Designing a nanobody against a phage gp6-like head-tail connector protein

The starting design is a nanobody that sits with all three CDR loops against a largely helical surface of its target, a phage gp6-like head-tail connector protein from the Terrabacteria group. Nothing here is measured: the structures and all effects on binding are computed.

Target sequence: MSVSSNLLNLVKSSLMISESESFADTELSALIESALTLVKSTGVSDTHLLDHDVQSLVLIYVKTFFGFKGDGSVKELPQAFYFLLKQVSISKGT

Starting nanobody: QVQLQESGGGLVQAGGSLRLSCAASGSIAIILNMGWYRQAPGKEREQVAGIYLNGATNYADSVKGRFTISRDNDTVYLQMNSLKPEDTAVYYCAALALLRGSPYGGYEYWGQGTQVTVSS

Structure prediction before any mutation:
């Protein structure tokens, strides 16, 4: 089972979407991959992508952007996200 | 927007050294990684060195042991030692960054380049 597939189940649970409901799976999977790409771009090793602090980063990212349609409104990641991302990257780069 | 400004290029004799700098400015939330690329006349652009937010580095085989990348906040440096005529190129700074108030996802930014010429 891929890192993305494991995270999809976690994310759906956090959003109160049952595993059998697939209506959002494509959007959620794309957001999860985007979040993982950001995390890896900081130097975090692939072996850490299911660690709880990375899971928290993914959840924050997905909850920020899920349902976003680009209607002129601007969604921003919270300041806590950037702080946590920096801390995770320093601690998990090997 | 993000702007990258390179400096430190110039003319140097073979065996010499140069230190390139690149400062990033603008509405930056976080810079995920930075790097140096080069392009010689008639050749394709190639990565020279990269540095991640966490300090991990990578180098092209052709410069390993001679060049050192380092980063201090939003400024990246390239220390170039034992320079060879084949190191002659335009050197470009690049960064992958998240902007404040932007759509999700990281964006890739490039400097305008600085010329390095190594005479034999």
């Amino acid at each position: 089972m891929s890192v993305s597939s494991n995270l999809l189940n976690l994310v759906k649970s956090s959003l109160m979407i049952s595993e059998s409901e697939s209506f959002a799976d494509t959007e959620l999977s794309a957001l999860i991959e985007s979040a993982l790409t950001l995390v890896k771009s900081t130097g975090v090793s692939d072996t850490h992508l299911l660690d709880h602090d990375v899971q928290s980063l993914v959840l924050i990212y997905v909850k920020t952007f899920f349902g976003f349609k680009g209607d002129g409104s601007v969604k921003e990641l919270p300041q806590a996200f950037y702080f946590l991302l920096k801390q995770v990257s320093i601690s998990k780069g090997t | 927007q993000v702007q990258l400004q390179e400096s430190g290029g110039g003319l140097v004799q073979a065996g010499g050294s140069l230190r390139l700098s690149c400062a990033a400015s603008g509405s930056i939330a976080i810079i995920l990684n930075m790097g140096w690329y080069r392009q010689a006349p008639g050749k394709e652009r190639e990565q020279v060195a990269g540095i991640y937010l966490n300090g991990a580095t990578n180098y092209a085989d052709s410069v390993k042991g001679r060049f050192t990348i380092s980063r201090d906040n939003d400024t990246v440096y390239l220390q170039m030692n034992s320079l060879k005529p084949e190191d002659t190129a335009v050197y470009y700074c690049a960064a992958l960054a998240l902007l404040r108030g932007s759509p999700y996802g990281g964006y890739e930014y490039w400097g305008q380049g600085t010329q390095v010429t190594v005479s034999s």

Numbering runs sequentially along each chain. In CDR1, A29 and I30 rest on target Y82, L32 lies against target S41 and T42, and N33 hydrogen-bonds to the S41 backbone. In CDR2, Y52 covers target S41, T42 and G43, while L53 and N54 form backbone hydrogen bonds with T42. In CDR3, L98 meets target L38 and Y82, and the G105 backbone bonds to target Y61. Each trial changes the parent sequence, meaning the best design so far.

1. What does N33→I/L96→Y do? Result: The modelled interaction gets weaker. Both new side chains lean on target S41, but isoleucine cannot make N33's hydrogen bond, and binder L32 loses target T42. The missing bond may matter, though the changes are not separated.

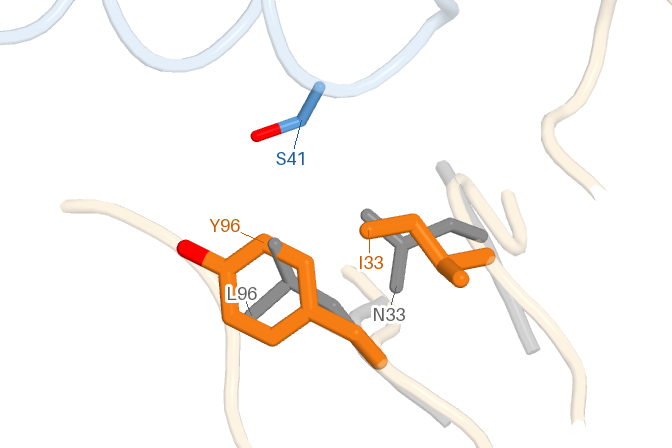
N33→I/L96→Y beside target S41, with old side chains gray, new ones orange and target residues blue. Throughout, dashed lines are the polar contacts of just the one model drawn; the text counts only contacts that most of the models share.

2. How does Y104→I in CDR3 fare? Result: The modelled interaction stays about the same. Tyrosine only grazes target Y61, F65 and F68, and isoleucine is just as loose against L31, S34 and Y61, so little seems to be traded.

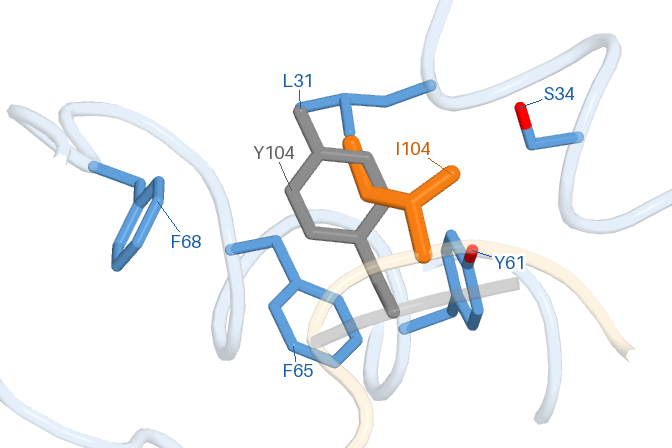
Y104→I with target L31, S34, Y61, F65 and F68.

3. What follows from Y52→P in CDR2? Result: The predicted interaction weakens, and the nanobody can no longer be placed reliably. Proline removes the ring covering target S41, T42 and G43 and restricts the backbone; either could be responsible.

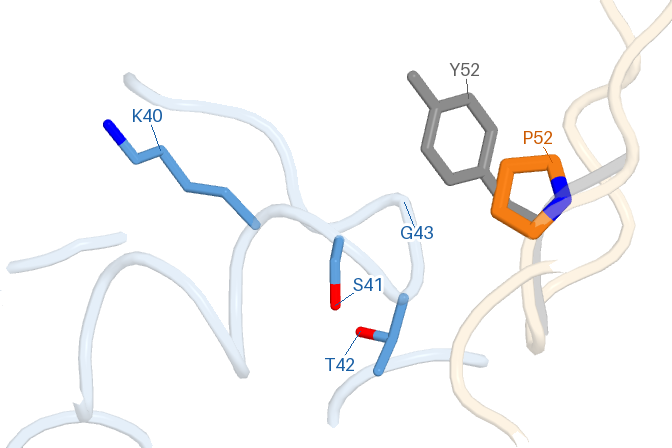
Y52→P with target K40, S41, T42 and G43.

4. What about A29→S/Y104→H? Result: The modelled interaction gets stronger, and this becomes the parent sequence. S29 keeps alanine's contact with target Y82, while H104 settles against target F65, which tyrosine only brushed. Binder I30 gains target L85, and N54 gains G93 and now bonds to S89 through its own backbone. Closer packing may explain the gain, but neither change can be credited alone.

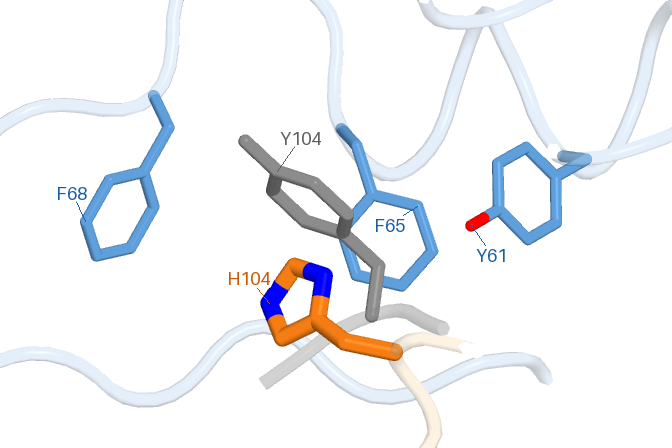
Y104→H with target Y61, F65 and F68.

5. What happens with Y52→W/G101→T? Result: The modelled interaction is much weaker, with no dependable placement. Tryptophan may be too bulky for tyrosine's site on target S41 to G43. Threonine could also stiffen CDR3 where glycine skimmed target V74 and E76.

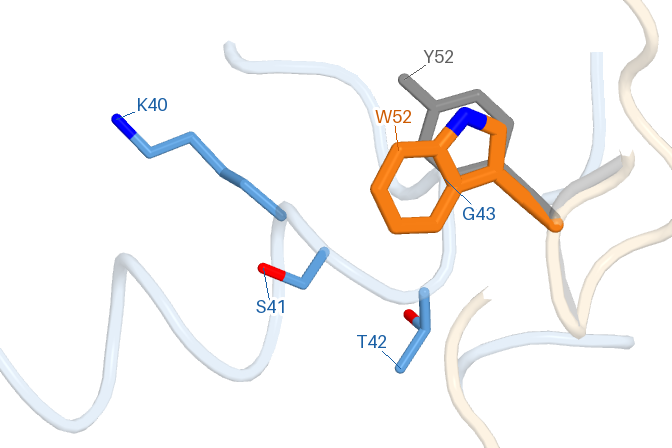
Y52→W, laid onto the parent's pose, with target K40, S41, T42 and G43.

6. How does L96→T in CDR3 turn out? Result: The predicted interaction weakens sharply, although both side chains make only glancing contact with target S41. Elsewhere, binder L53 loses its backbone bond to target T42, I30 moves from L85 and K86 to Y82, and P103 gains a bond to S34. Leucine may support the loops rather than grip the target.

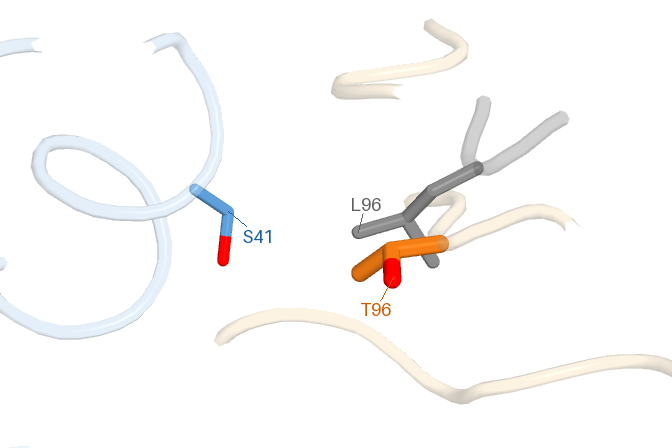
L96→T beside target S41.

7. What comes of L96→D/G101→Y? Result: The modelled interaction gets far weaker, and the binding position becomes uncertain. The parent's residues only brush target S41, V74 and E76, so lost contacts explain little. A charge replacing a possibly structural leucine is one plausible cause.

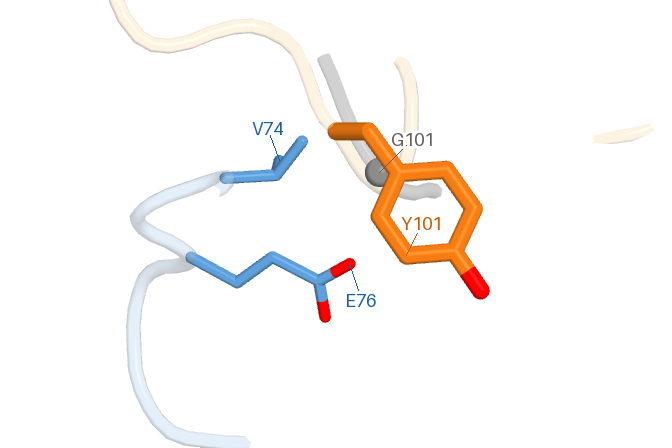
G101→Y, laid onto the parent's pose, with target V74 and E76.

8. What is the effect of Y52→A/L98→Y? Result: A much weaker interaction is predicted, without a reliable pose. Alanine is too small to cover target S41 to G43 as tyrosine did, while position 98 becomes bulkier beside target L38 and Y82. This trial alone cannot apportion the loss.

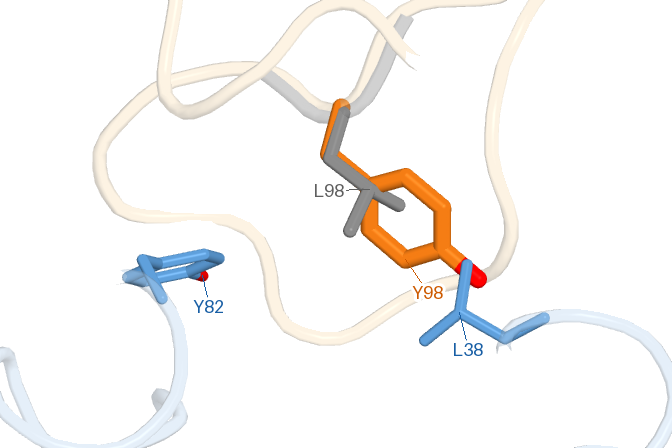
L98→Y, laid onto the parent's pose, with target L38 and Y82.

9. How does N54→G/H104→Y fare? Result: The modelled interaction strengthens, making this the parent sequence. G54 retains only the backbone bond to target S89, giving up asparagine's contacts with T42, G43 and G93. Y104 rests on target L31 instead of F65, and its backbone bonds to Y61. Binder S29 gains a hydrogen bond to target Y82, and L53 gains L85 but loses its T42 bond. Glycine may let CDR2 turn more easily, though its share is not isolated.

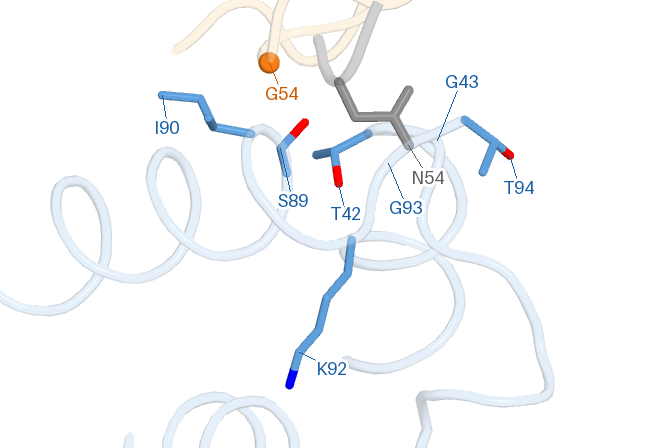
N54→G with target T42, G43, S89, I90, K92, G93 and T94.

10. What does Y52→W/S102→E do? Result: The modelled interaction gets much weaker, and the nanobody docks differently. W52 leaves the target's S41 to G43 stretch for L31, S34, F65 and F68. E102 finds no lasting partner, where serine grazed target F65. The new hydrophobic contacts apparently do not replace the original fit.

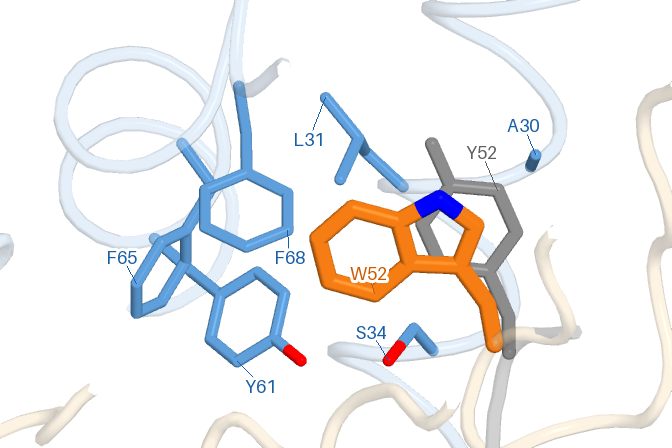
Y52→W, with the parent laid onto the new pose, near target A30, L31, S34, Y61, F65 and F68.

11. What about L32→T/Y104→V? Result: The predicted interaction is far weaker, and no convincing pose emerges. Both changes shorten side chains, L32 against target L38, S41 and T42, and Y104 against L31. An earlier parent tolerated isoleucine at 104, which tentatively points to the loss of L32.

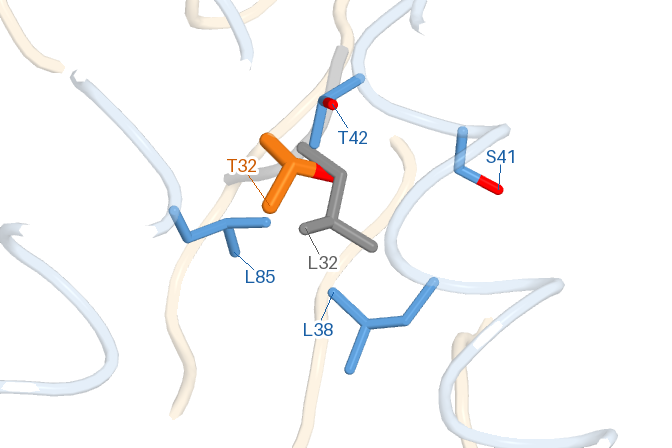
L32→T, laid onto the parent's pose, with target L38, S41, T42 and L85.

12. What follows from L32→D/Y52→F? Result: The modelled interaction weakens greatly, leaving the placement unresolved. Aspartate would put a charge against hydrophobic target L38, and phenylalanine removes the tyrosine hydroxyl near target S41 to G43. Either could contribute.

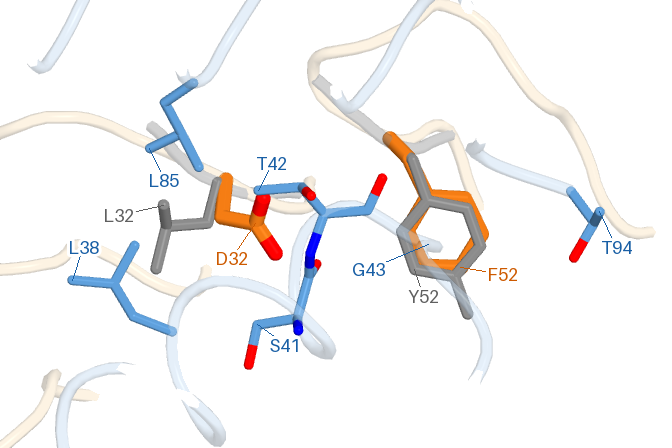
L32→D/Y52→F, laid onto the parent's pose, with target L38, S41, T42, G43, L85 and T94.

13. How does N33→S/G101→Y turn out? Result: The modelled interaction gets weaker. Y101 lies against target V74, which glycine only skimmed, but the shorter S33 loses the hydrogen bond to the target S41 backbone. As in trial 1, that bond is a plausible but unproven cause.

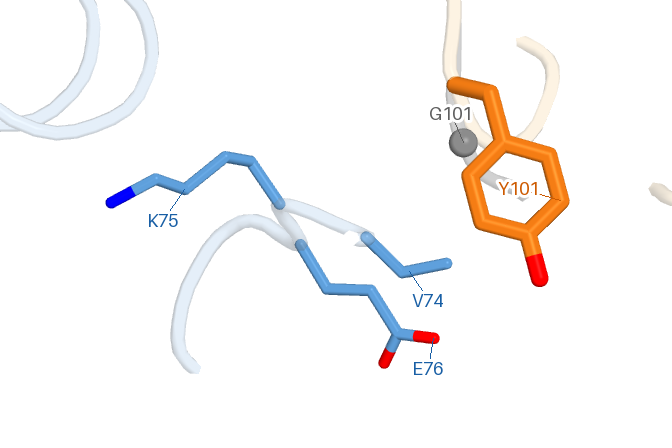
G101→Y with target V74, K75 and E76.

14. What happens with A56→Y/L96→Q? Result: A far weaker interaction is predicted, with no trustworthy pose. Tyrosine may crowd target T94, against which CDR2's A56 rested. Glutamine makes position 96 polar near target S41, and trial 6 shows that replacing this leucine can be costly by itself.

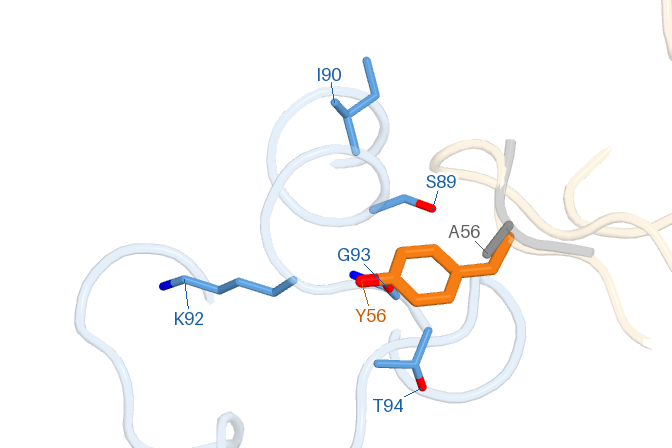
A56→Y, laid onto the parent's pose, with target S89, I90, K92, G93 and T94.

15. What comes of Y52→F/G54→L? Result: The modelled interaction becomes much weaker, and the pose is in doubt. Position 52 loses its hydroxyl beside target S41 to G43. Leucine adds bulk where the G54 backbone bonds to target S89, possibly straining the turn.

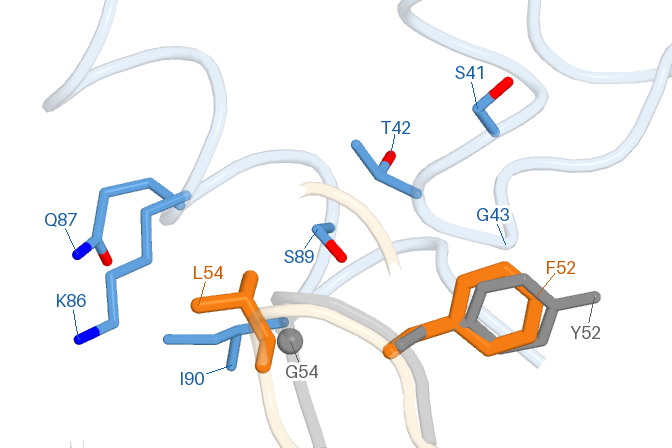
Y52→F/G54→L, laid onto the parent's pose, with target S41, T42, G43, K86, Q87, S89 and I90.

16. What does L98→Y do? Result: The modelled interaction is essentially unchanged, so the parent sequence stays. Tyrosine keeps target L38 and adds L77 and Y82, while binder R100 reaches target E76, yet the extra contacts bring no clear gain. This tolerance suggests that Y52→A drove the loss in trial 8, although the parent differed.

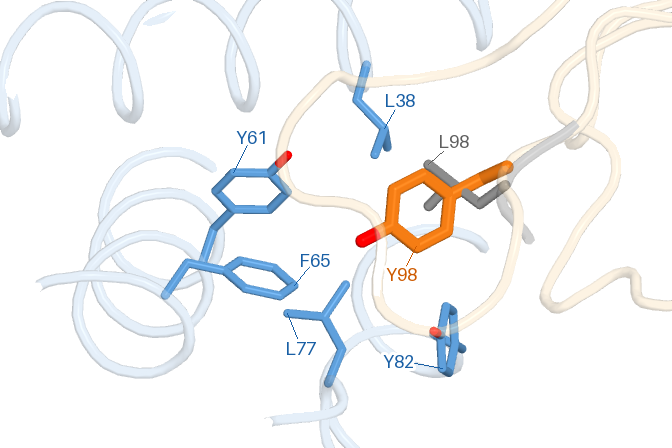
L98→Y with target L38, Y61, F65, L77 and Y82.

17. How does G106→L in CDR3 fare? Result: The modelled interaction gets stronger, and the change is kept. Glycine had no lasting contact, whereas leucine rests on target T37, probably covering an unused patch of helix. Binder I30 gains target F81 and L85, and L53 trades S89 for Y82, while S29 lets go of Y82.

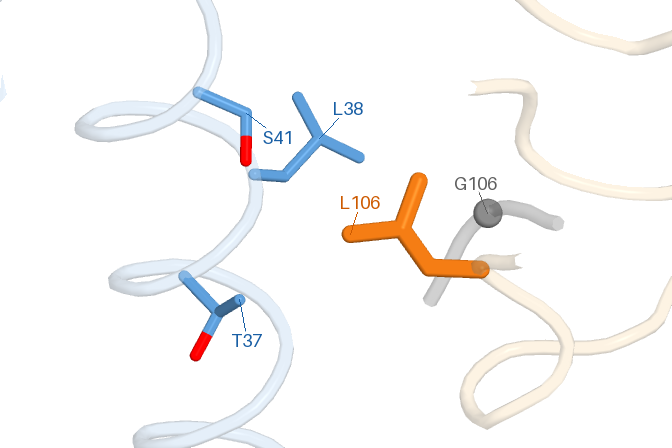
G106→L with target T37, L38 and S41.

The best design overall carries A29→S/N54→G/G106→L, with position 104 back at tyrosine. Its modelled interaction is far stronger than the starting design's, and its interface is predicted with confidence.

Final nanobody: QVQLQESGGGLVQAGGSLRLSCAASGSISIILNMGWYRQAPGKEREQVAGIYLGGATNYADSVKGRFTISRDNDTVYLQMNSLKPEDTAVYYCAALALLRGSPYGLYEYWGQGTQVTVSS

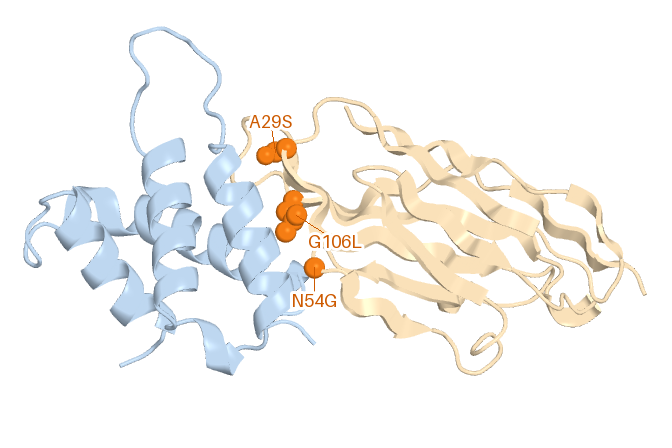
The final complex, target pale blue and binder pale orange, with side chains that differ from the start as orange spheres.

What does this target want from a binder? The predictions favor hydrophobic side chains along its helices: binder I30 and L53 on target Y82 and L85, L32 and L98 on L38, and L106 on T37. Around target S41 to G43, they favor tyrosine at binder 52 and the hydrogen-bonding asparagine at 33, with glycine at 54 bonding to target S89. In the final model, binder P103 and Y104 cover target L31 and its neighbors, and R100 forms a salt bridge with target E76. Positions 98 and 104 accept some variation.

The predictions argue against replacing Y52 or the barely contacting L96, against short polar or charged residues at 32, and against losing N33's hydrogen bond or adding bulk at 54 and 56. Only the warnings for 52 and 96 have support from single changes; the rest come from pairs.